Our target is RsfS, a bacterial ribosomal silencing factor, and the binder is an antibody Fv.

Target sequence: MNSSKLSKFIAKSMDGKKAENIIIINLKKIKNSVTDYFVLATGNSNIHIESIANGIEYDVFKKFNEKPWNKEGVNNSEWVLIDFINVVAHIFNPDTRETYNLEKLWGDGDLINNNNEKK

Starting design: VH: EVQLVESGGGLVQPGGSLKLSCAASGFTFSSSSMNWVRQAPGKGLEWVARIYSKQWNYDTYYADSVKDRFTISRDDSKNTAYLQMNNLKTEDTAVYYCARFRYSSEEFSFYWGQGTLVTVSS VL: QTVVTQEPSLTVSPGGTVTLTCGSSTGPGLYAGLRNWVQQKPGQAPRGLIGSTSNRLSGTPARFSGSLLGGKAALTLSGVQPEDEAEYYCLLLLVKLGVFGGGTKLTVL

Structure prediction before any mutation:
């Protein structure tokens, strides 16, 4: 399965559930990277985050007949992670999104105009 | 070859001040964050502070134990990071390492200097 | 307050296999890929070993591997050598904060 296509599909699924600040991080250039893409999104409540996560699982299964390799949720759904091997979806509440700021962490040491993609 | 060389450690009395330097080479310093990590005698590692590059507005972050007493800074023209330590306490006694912890879209790398000893004692 | 938890000490025979674990107090929601392994031999500066759960850093011997184990990051040493006697730290690396575990002292007997 094409990981770029899956990442964009997941971002579209997130958008359909009204997730905010949807960002795709391209990790394919990292030597020895465990995945090809992160897809990040923000939900505004525990219920909203669960709805986004469930929507991704349903939509990806319906479109591609694929289930996640792993799924991790924080207590109260503050940060839900859905691992499809080549693409990892991350859904945060706003405070957790700011605290972990994966786009800044993974952008460290890159030249100006790095390869991060918006939705 | 990445090299990080700390300097400026020494003996200081409680309440005193000291400024550490970290001279960097072998990578593009101006695009990389820099960290200070310390290790008290016989103890584990403790992260102290981080400064981001110009791309990220030189944002700084501190461990609670040093917040408002320590200031991390950098001079990109000299490829050097600094740690200004004020109001030093005996519990600040440690070997201080500068470190580059890189998570980037292109590689992971974790480089450390050899450390400089700071002793805070009466 | 975030706490990173490691076994205080472990012992292994030369040639044996040992696994070190790294948990976080902020629950299972922390992506284990933010946990990294650092080795420190007595009297030496620390050295990066494993980044982002499983990515072996430059110069790390193949007998070291990183993985996930029951929601914790795990460092496995297979075919342990006497020179592997060291302290091993787990680092949770965030944008705003770094947190080291207390370290695991590995004794090779």
């Amino acid at each position: 399965m094409n990981s770029s296509k899956l990442s964009k599909f997941i971002a579209k699924s997130m958008d359909g559930k009204k997730a905010e600040n949807i960002i795709i991080i391209n990790l394919k250039k990292i030597k020895n990277s465990v995945t090809d893409y992160f897809v990040l999104a923000t939900g505004n409540s525990n219920i909203h985050i669960e709805s986004i996560a469930n929507g991704i699982e349903y939509d990806v299964f319906k479109k591609f007949n694929e289930k996640p390799w792993n799924k991790e949720g924080v207590n109260n759904s503050e940060w839900v992670l859905i691992d499809f091997i080549n693409v990892v979806a991350h859904i945060f509440n706003p405070d957790t999104r700011e605290t972990y700021n994966l786009e800044k962490l993974w952008g460290d040491g890159d030249l100006i105009n790095n390869n991060n993609e918006k939705k | 070859e990445v090299q990080l060389v700390e300097s400026g450690g020494g003996l200081v009395q409680p309440g005193g001040s000291l400024k550490l330097s970290c001279a960097a080479s072998g990578f593009t310093f101006s695009s990389s964050s820099m960290n200070w990590v310390r290790q008290a005698p016989g103890k584990g590692l403790e992260w102290v502070a981080r400064i981001y590059s110009k791309q990220w507005n030189y944002d700084t972050y501190y461990a609670d134990s040093v917040k408002d007493r320590f200031t991390i800074s950098r001079d990109d023209s000299k490829n050097t990071a600094y740690l200004q330590m004020n109001n030093l306490k005996t519990e600040d006694t440690a070997v201080y390492y500068c470190a580059r912890f890189r998570y980037s879209s292109e590689e992971f790398s974790f480089y450390w200097g050899q450390g400089t000893l700071v002793t805070v004692s009466s | 307050q975030t706490v990173v938890t490691q076994e205080p000490s472990l012992t292994v025979s030369p040639g044996g296999t040992v696994t070190l674990t790294c948990g976080s107090s902020t629950g299972p929601g922390l992506y284990a890929g933010l946990r990294n392994w650092v080795q420190q031999k007595p009297g030496q500066a620390p050295r990066g070993l494993i980044g982002s759960t499983s990515n072996r850093l430059s110069g790390t011997p193949a007998r070291f591997s990183g993985s996930l184990l029951g929601g914790k990051a795990a460092l496995t040493l297979s075919g342990v050598q006497p020179e592997d006697e060291a302290e091993y730290y787990c680092l949770l690396l965030l944008v705003k904060l770094g947190v080291f575990g207390g370290g695991t002292k590995l004794t090779v007997l």

The site centers on the target's E98 to D110, a mostly helical stretch ending in an acidic loop, along with nearby strands and the loop around I30. Numbering runs sequentially along each chain, not by an antibody scheme. Every structure and binding outcome here is computed, so take them as plausible estimates rather than measurements.

## Heavy-chain Y52R + light-chain V95I

At the start, heavy-chain Y52 rests against target K104, and light-chain V95 against target N101, K104 and L105. I'd call this pair a big loser for predicted binding. No reliable pose emerges. Arginine might repel target K104, but I can't separate the mutations.

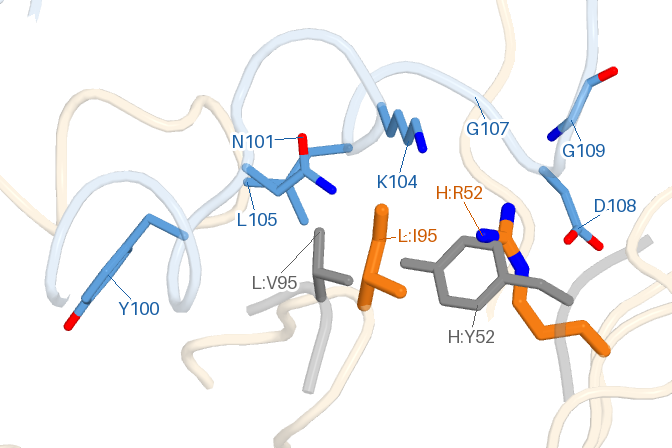
Light-chain V95I + heavy-chain Y52R near target N101, K104 and L105, with old side chains gray, new ones orange and target residues blue. Dashes in these pictures mark polar contacts in a single prediction; the discussion ignores those that don't recur across predictions.

## Light-chain G29A

Still on the starting design, light-chain G29 just grazes target W79. The predicted outcome for alanine is a loss of affinity. Its placement is uncertain; perhaps this loop needs glycine's flexibility or small size.

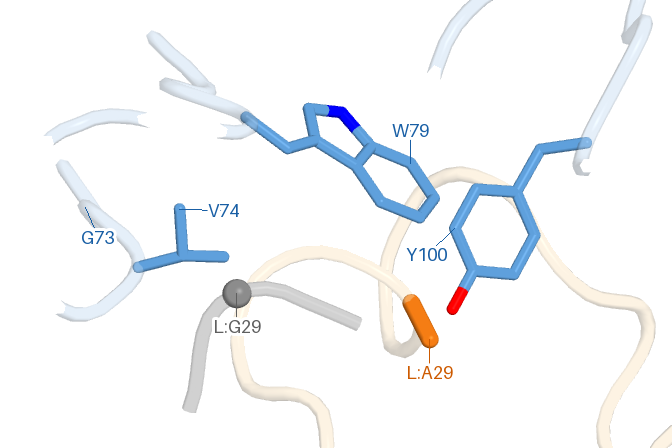
Light-chain G29A, laid onto the earlier pose, near target V74, W79 and Y100.

## Heavy-chain S31E + S104L

Heavy-chain S31 hydrogen-bonds to the backbone of target G109, while heavy-chain S104 brushes target I30, W106, D108 and D110. Modelled affinity falls below the start's. Without a trustworthy structure, I can only suspect crowding, or glutamate being repelled by the acidic loop.

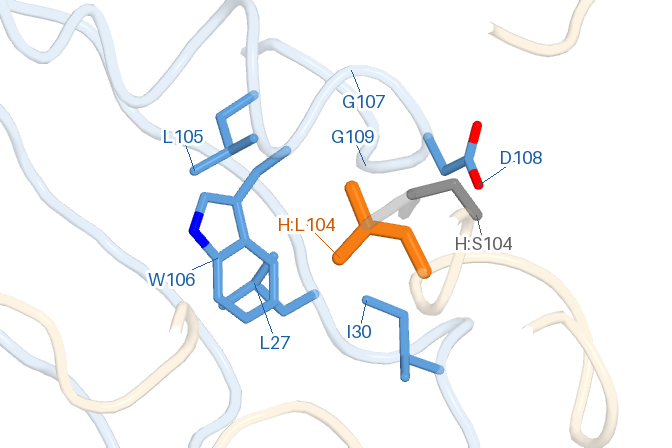
Heavy-chain S104L near target I30, W106 and D108.

## Light-chain V95D

This puts a charge on the position touching target N101, K104 and L105. The variant is one to drop, as it is expected to bind worse. The pose is unresolved, but partly burying a carboxylate beside a leucine is probably costly.

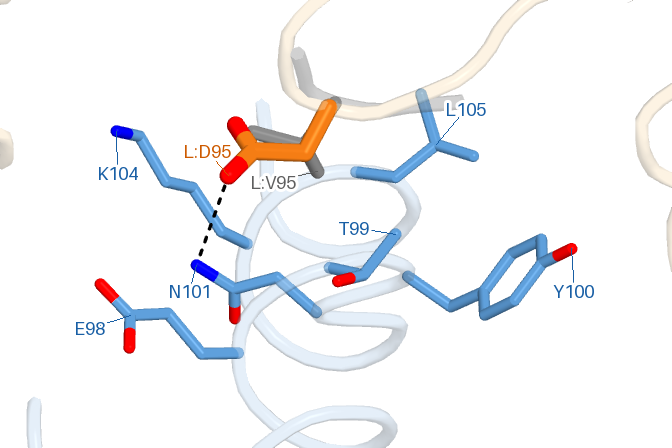
Light-chain V95D near target Y100, N101, K104 and L105.

## Heavy-chain E106D

Heavy-chain E106 skims target K29, I30, K31 and D110, and aspartate keeps its charge on a shorter arm. In the prediction, this variant performs worse than the start. It has no dependable pose, and those faint contacts don't explain the loss.

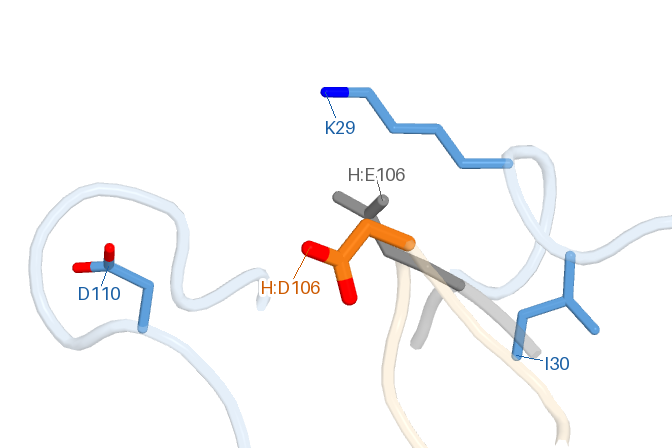
Heavy-chain E106D near target K29, I30 and D110.

## Heavy-chain E107D + light-chain L34F

Heavy-chain E107 hardly reaches target I30, while light-chain L34 leans on target W79. I'd call this combination a loser for computed binding. The geometry stays unclear: the ring may be too bulky, or the shorter acid may be responsible.

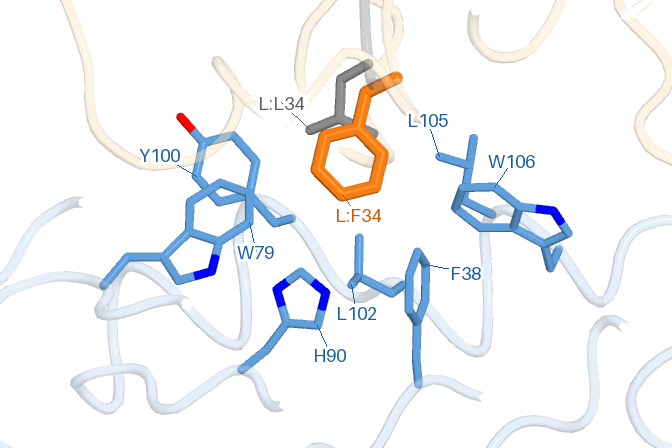
Light-chain L34F near target W79, L105 and W106.

## Heavy-chain D59A + light-chain P28L

Heavy-chain D59 forms a salt bridge with target K104, and light-chain P28 grazes target E72. The prediction is a large loss of affinity, with no convincing pose. Removing the salt bridge is a plausible cause, though replacing proline could also loosen its loop.

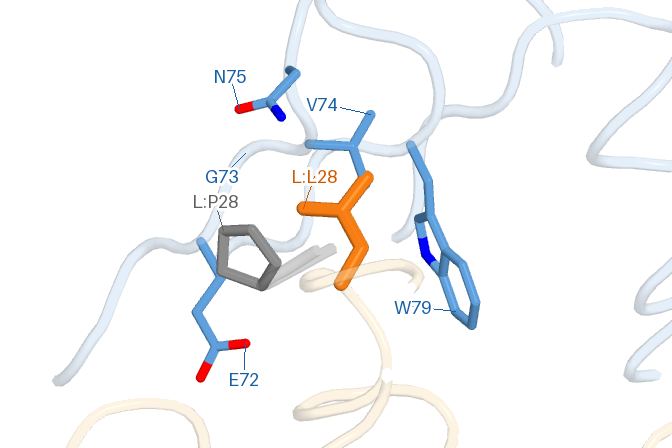
Light-chain P28L, laid onto the earlier pose, near target E72, V74 and W79.

## Heavy-chain E106W + light-chain L94V

We return to heavy-chain E106, loosely beside target K29 and D110, and also change light-chain L94, which touches target Y100. Predicted affinity is about retained, so we keep the start.

Tryptophan lies against target K29, and valine against target T99 and Y100. Light-chain K96 adds a backbone hydrogen bond to target T99, but light-chain L93 loses its packing with target L105. Gains and losses may cancel.

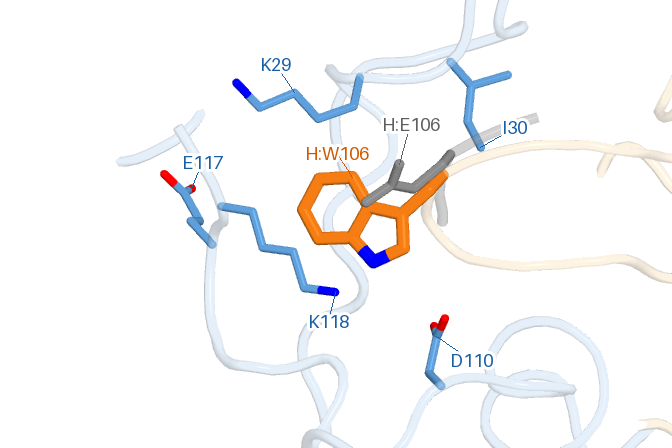
Heavy-chain E106W near target K29, I30 and D110.

## Heavy-chain R50Y + light-chain G33L

Heavy-chain R50 has no consistent target contact, and light-chain G33 only brushes target W106. This variant gets dropped, with weaker binding predicted. I have no firm structure, but leucine may not fit glycine's space, or the arginine may support neighboring loops.

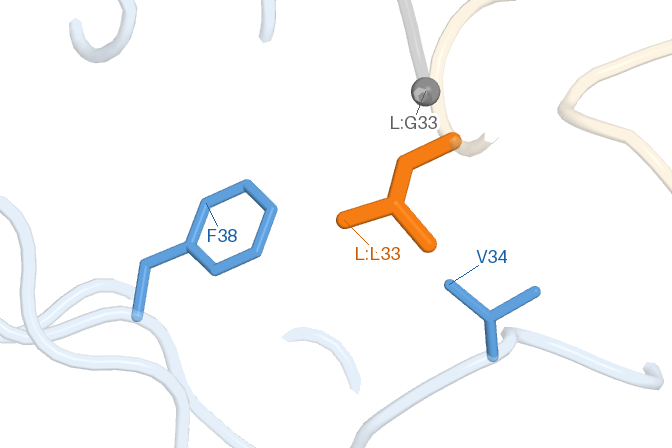
Light-chain G33L near target V34 and F38.

## Light-chain L34I

Light-chain L34, resting on target W79, becomes its isomer. In the model, this variant binds better than the start and becomes the best design so far.

Isoleucine sits against target L105 and W106 instead. Light-chain Y31 gains target V88, light-chain A32 gains target Y100, and light-chain S54 hydrogen-bonds to the backbone of target N32, while some other contacts with target L105 and W106 fade. Branching nearer the backbone may seat the light chain better than leucine or phenylalanine allows.

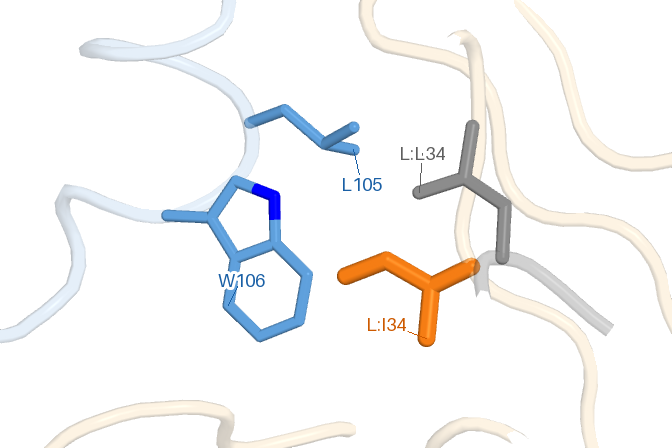
Light-chain L34I by target L105 and W106, with the old binder laid onto the new pose.

## Light-chain N55Y

With L34I carried forward, light-chain N55 touches target K31 and hydrogen-bonds to its backbone. I'd call tyrosine neutral for predicted binding, and it isn't kept. The ring meets target K31 and N32, and heavy-chain W56 reaches target G107, so added packing may offset the lost hydrogen bond.

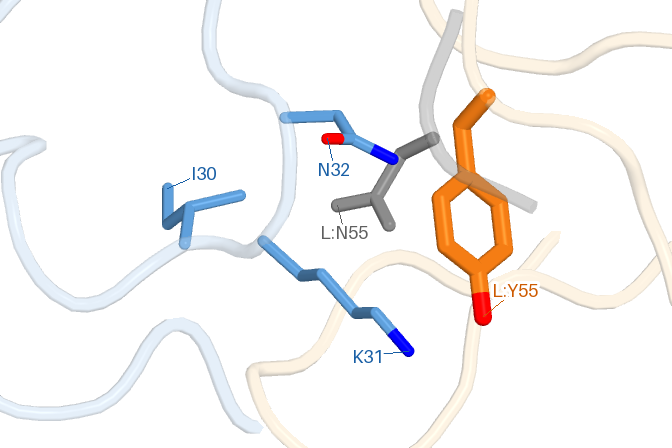
Light-chain N55Y near target I30, K31 and N32.

## Light-chain L93V

Light-chain L93 now only grazes target L105. The predicted outcome for valine is essentially no change in affinity, so leucine stays. Valine's contact is equally faint, which may explain the tolerance. Among shifts elsewhere, heavy-chain R50 gains a salt bridge to target D108, while light-chain S54 loses its hydrogen bond.

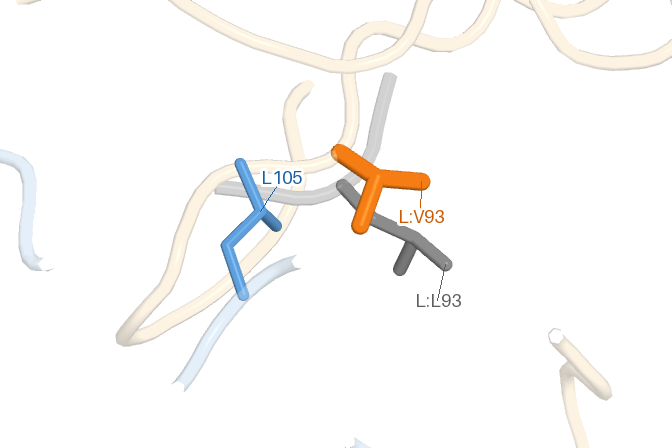
Light-chain L93V beside target L105.

## Heavy-chain F108I + light-chain L30P

Heavy-chain F108 lies against target I30, while light-chain L30 makes no lasting contact. Computed affinity improves over the best design so far, and both mutations are carried forward.

Isoleucine keeps target I30, proline has no steady partner, and heavy-chain E106 no longer sits close to the like-charged target D110. Less repulsion or a stiffer loop could help, but neither mutation is tested alone.

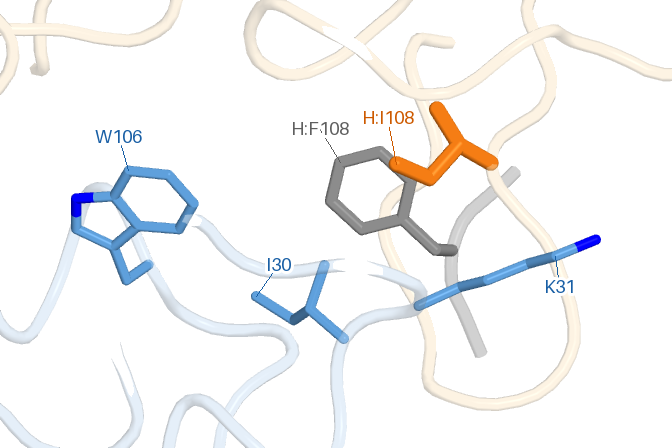
Heavy-chain F108I near target I30, K31 and W106.

## Heavy-chain S32L + Q55K

Neither heavy-chain S32 nor Q55 steadily touches the target. This variant is a keeper, predicted to bind far better, and becomes the best design so far.

Leucine settles against target D108, lysine brushes target G107, and heavy-chain R102 gains a hydrogen bond to the backbone of target D108. I suspect snugger packing and extra positive charge suit the acidic loop, though the credit belongs to the pair.

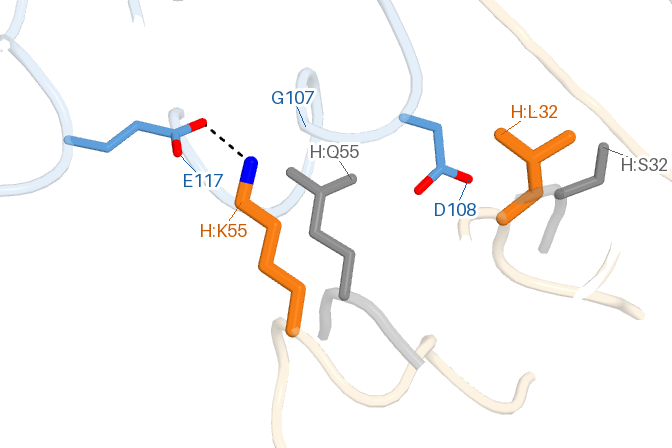
Heavy-chain S32L + Q55K near target G107 and D108.

## Heavy-chain D59S + Y103Q

Heavy-chain D59 holds its salt bridge with target K104, and heavy-chain Y103 rests on target W106. The variant is predicted to perform worse than the best design so far and is set aside.

Serine hydrogen-bonds to target K104, while glutamine keeps target W106 and adds a backbone hydrogen bond to target D108. Contacts grow along the acidic loop, but light-chain Y31 loses target H90 and light-chain A32 loses target Y100. The new bonds may not repay the missing charge pair and aromatic ring.

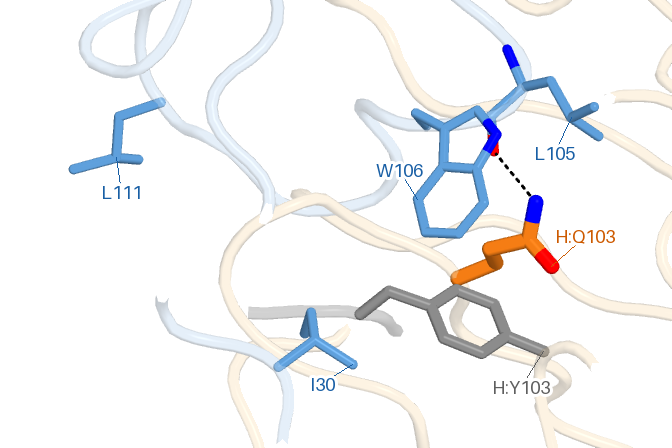
Heavy-chain Y103Q near target I30, L105 and W106.

## What this target wants

The overall best combines heavy-chain S32L + Q55K + F108I with light-chain L30P + L34I, and is predicted to bind far better than the start.

Final design: VH: EVQLVESGGGLVQPGGSLKLSCAASGFTFSSLSMNWVRQAPGKGLEWVARIYSKKWNYDTYYADSVKDRFTISRDDSKNTAYLQMNNLKTEDTAVYYCARFRYSSEEISFYWGQGTLVTVSS VL: QTVVTQEPSLTVSPGGTVTLTCGSSTGPGPYAGIRNWVQQKPGQAPRGLIGSTSNRLSGTPARFSGSLLGGKAALTLSGVQPEDEAEYYCLLLLVKLGVFGGGTKLTVL

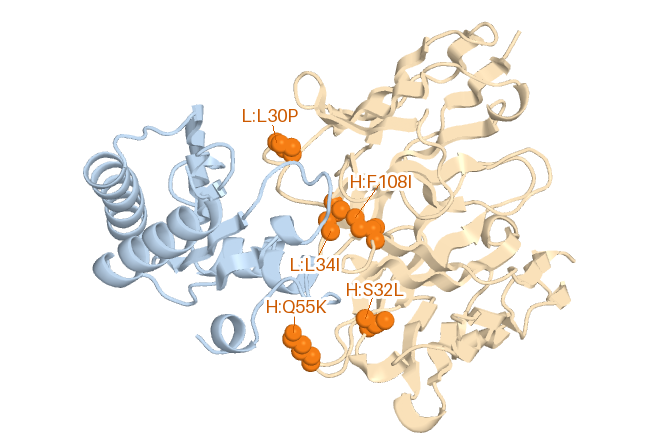
The final complex, with the target pale blue, the binder pale orange and side chains that differ from the start as orange spheres.

The predictions favor surrounding target K104 with aromatics and an acid: heavy-chain Y52, W56, Y61 and D59. Along target D108 to D110, they favor hydrogen-bond donors at heavy-chain S33, R102 and S105, together with the heavy-chain L32 and K55 pair.

Hydrophobic patches appear to suit compact, branched side chains: light-chain I34 and V95 around target L105, and heavy-chain I108 on target I30. Light-chain P28, A32 and the aromatic Y31 cover the strands, light-chain S54 and N55 bond to the target's backbone, and light-chain K96 pairs with target E98.

The predictions argue against aspartate at light-chain 95 or heavy-chain 106, and against alanine at light-chain 29. Less certainly, because these come paired with other mutations, they discourage removing the acid at heavy-chain 59, placing arginine at heavy-chain 52, or adding bulk at light-chain 33 and 34.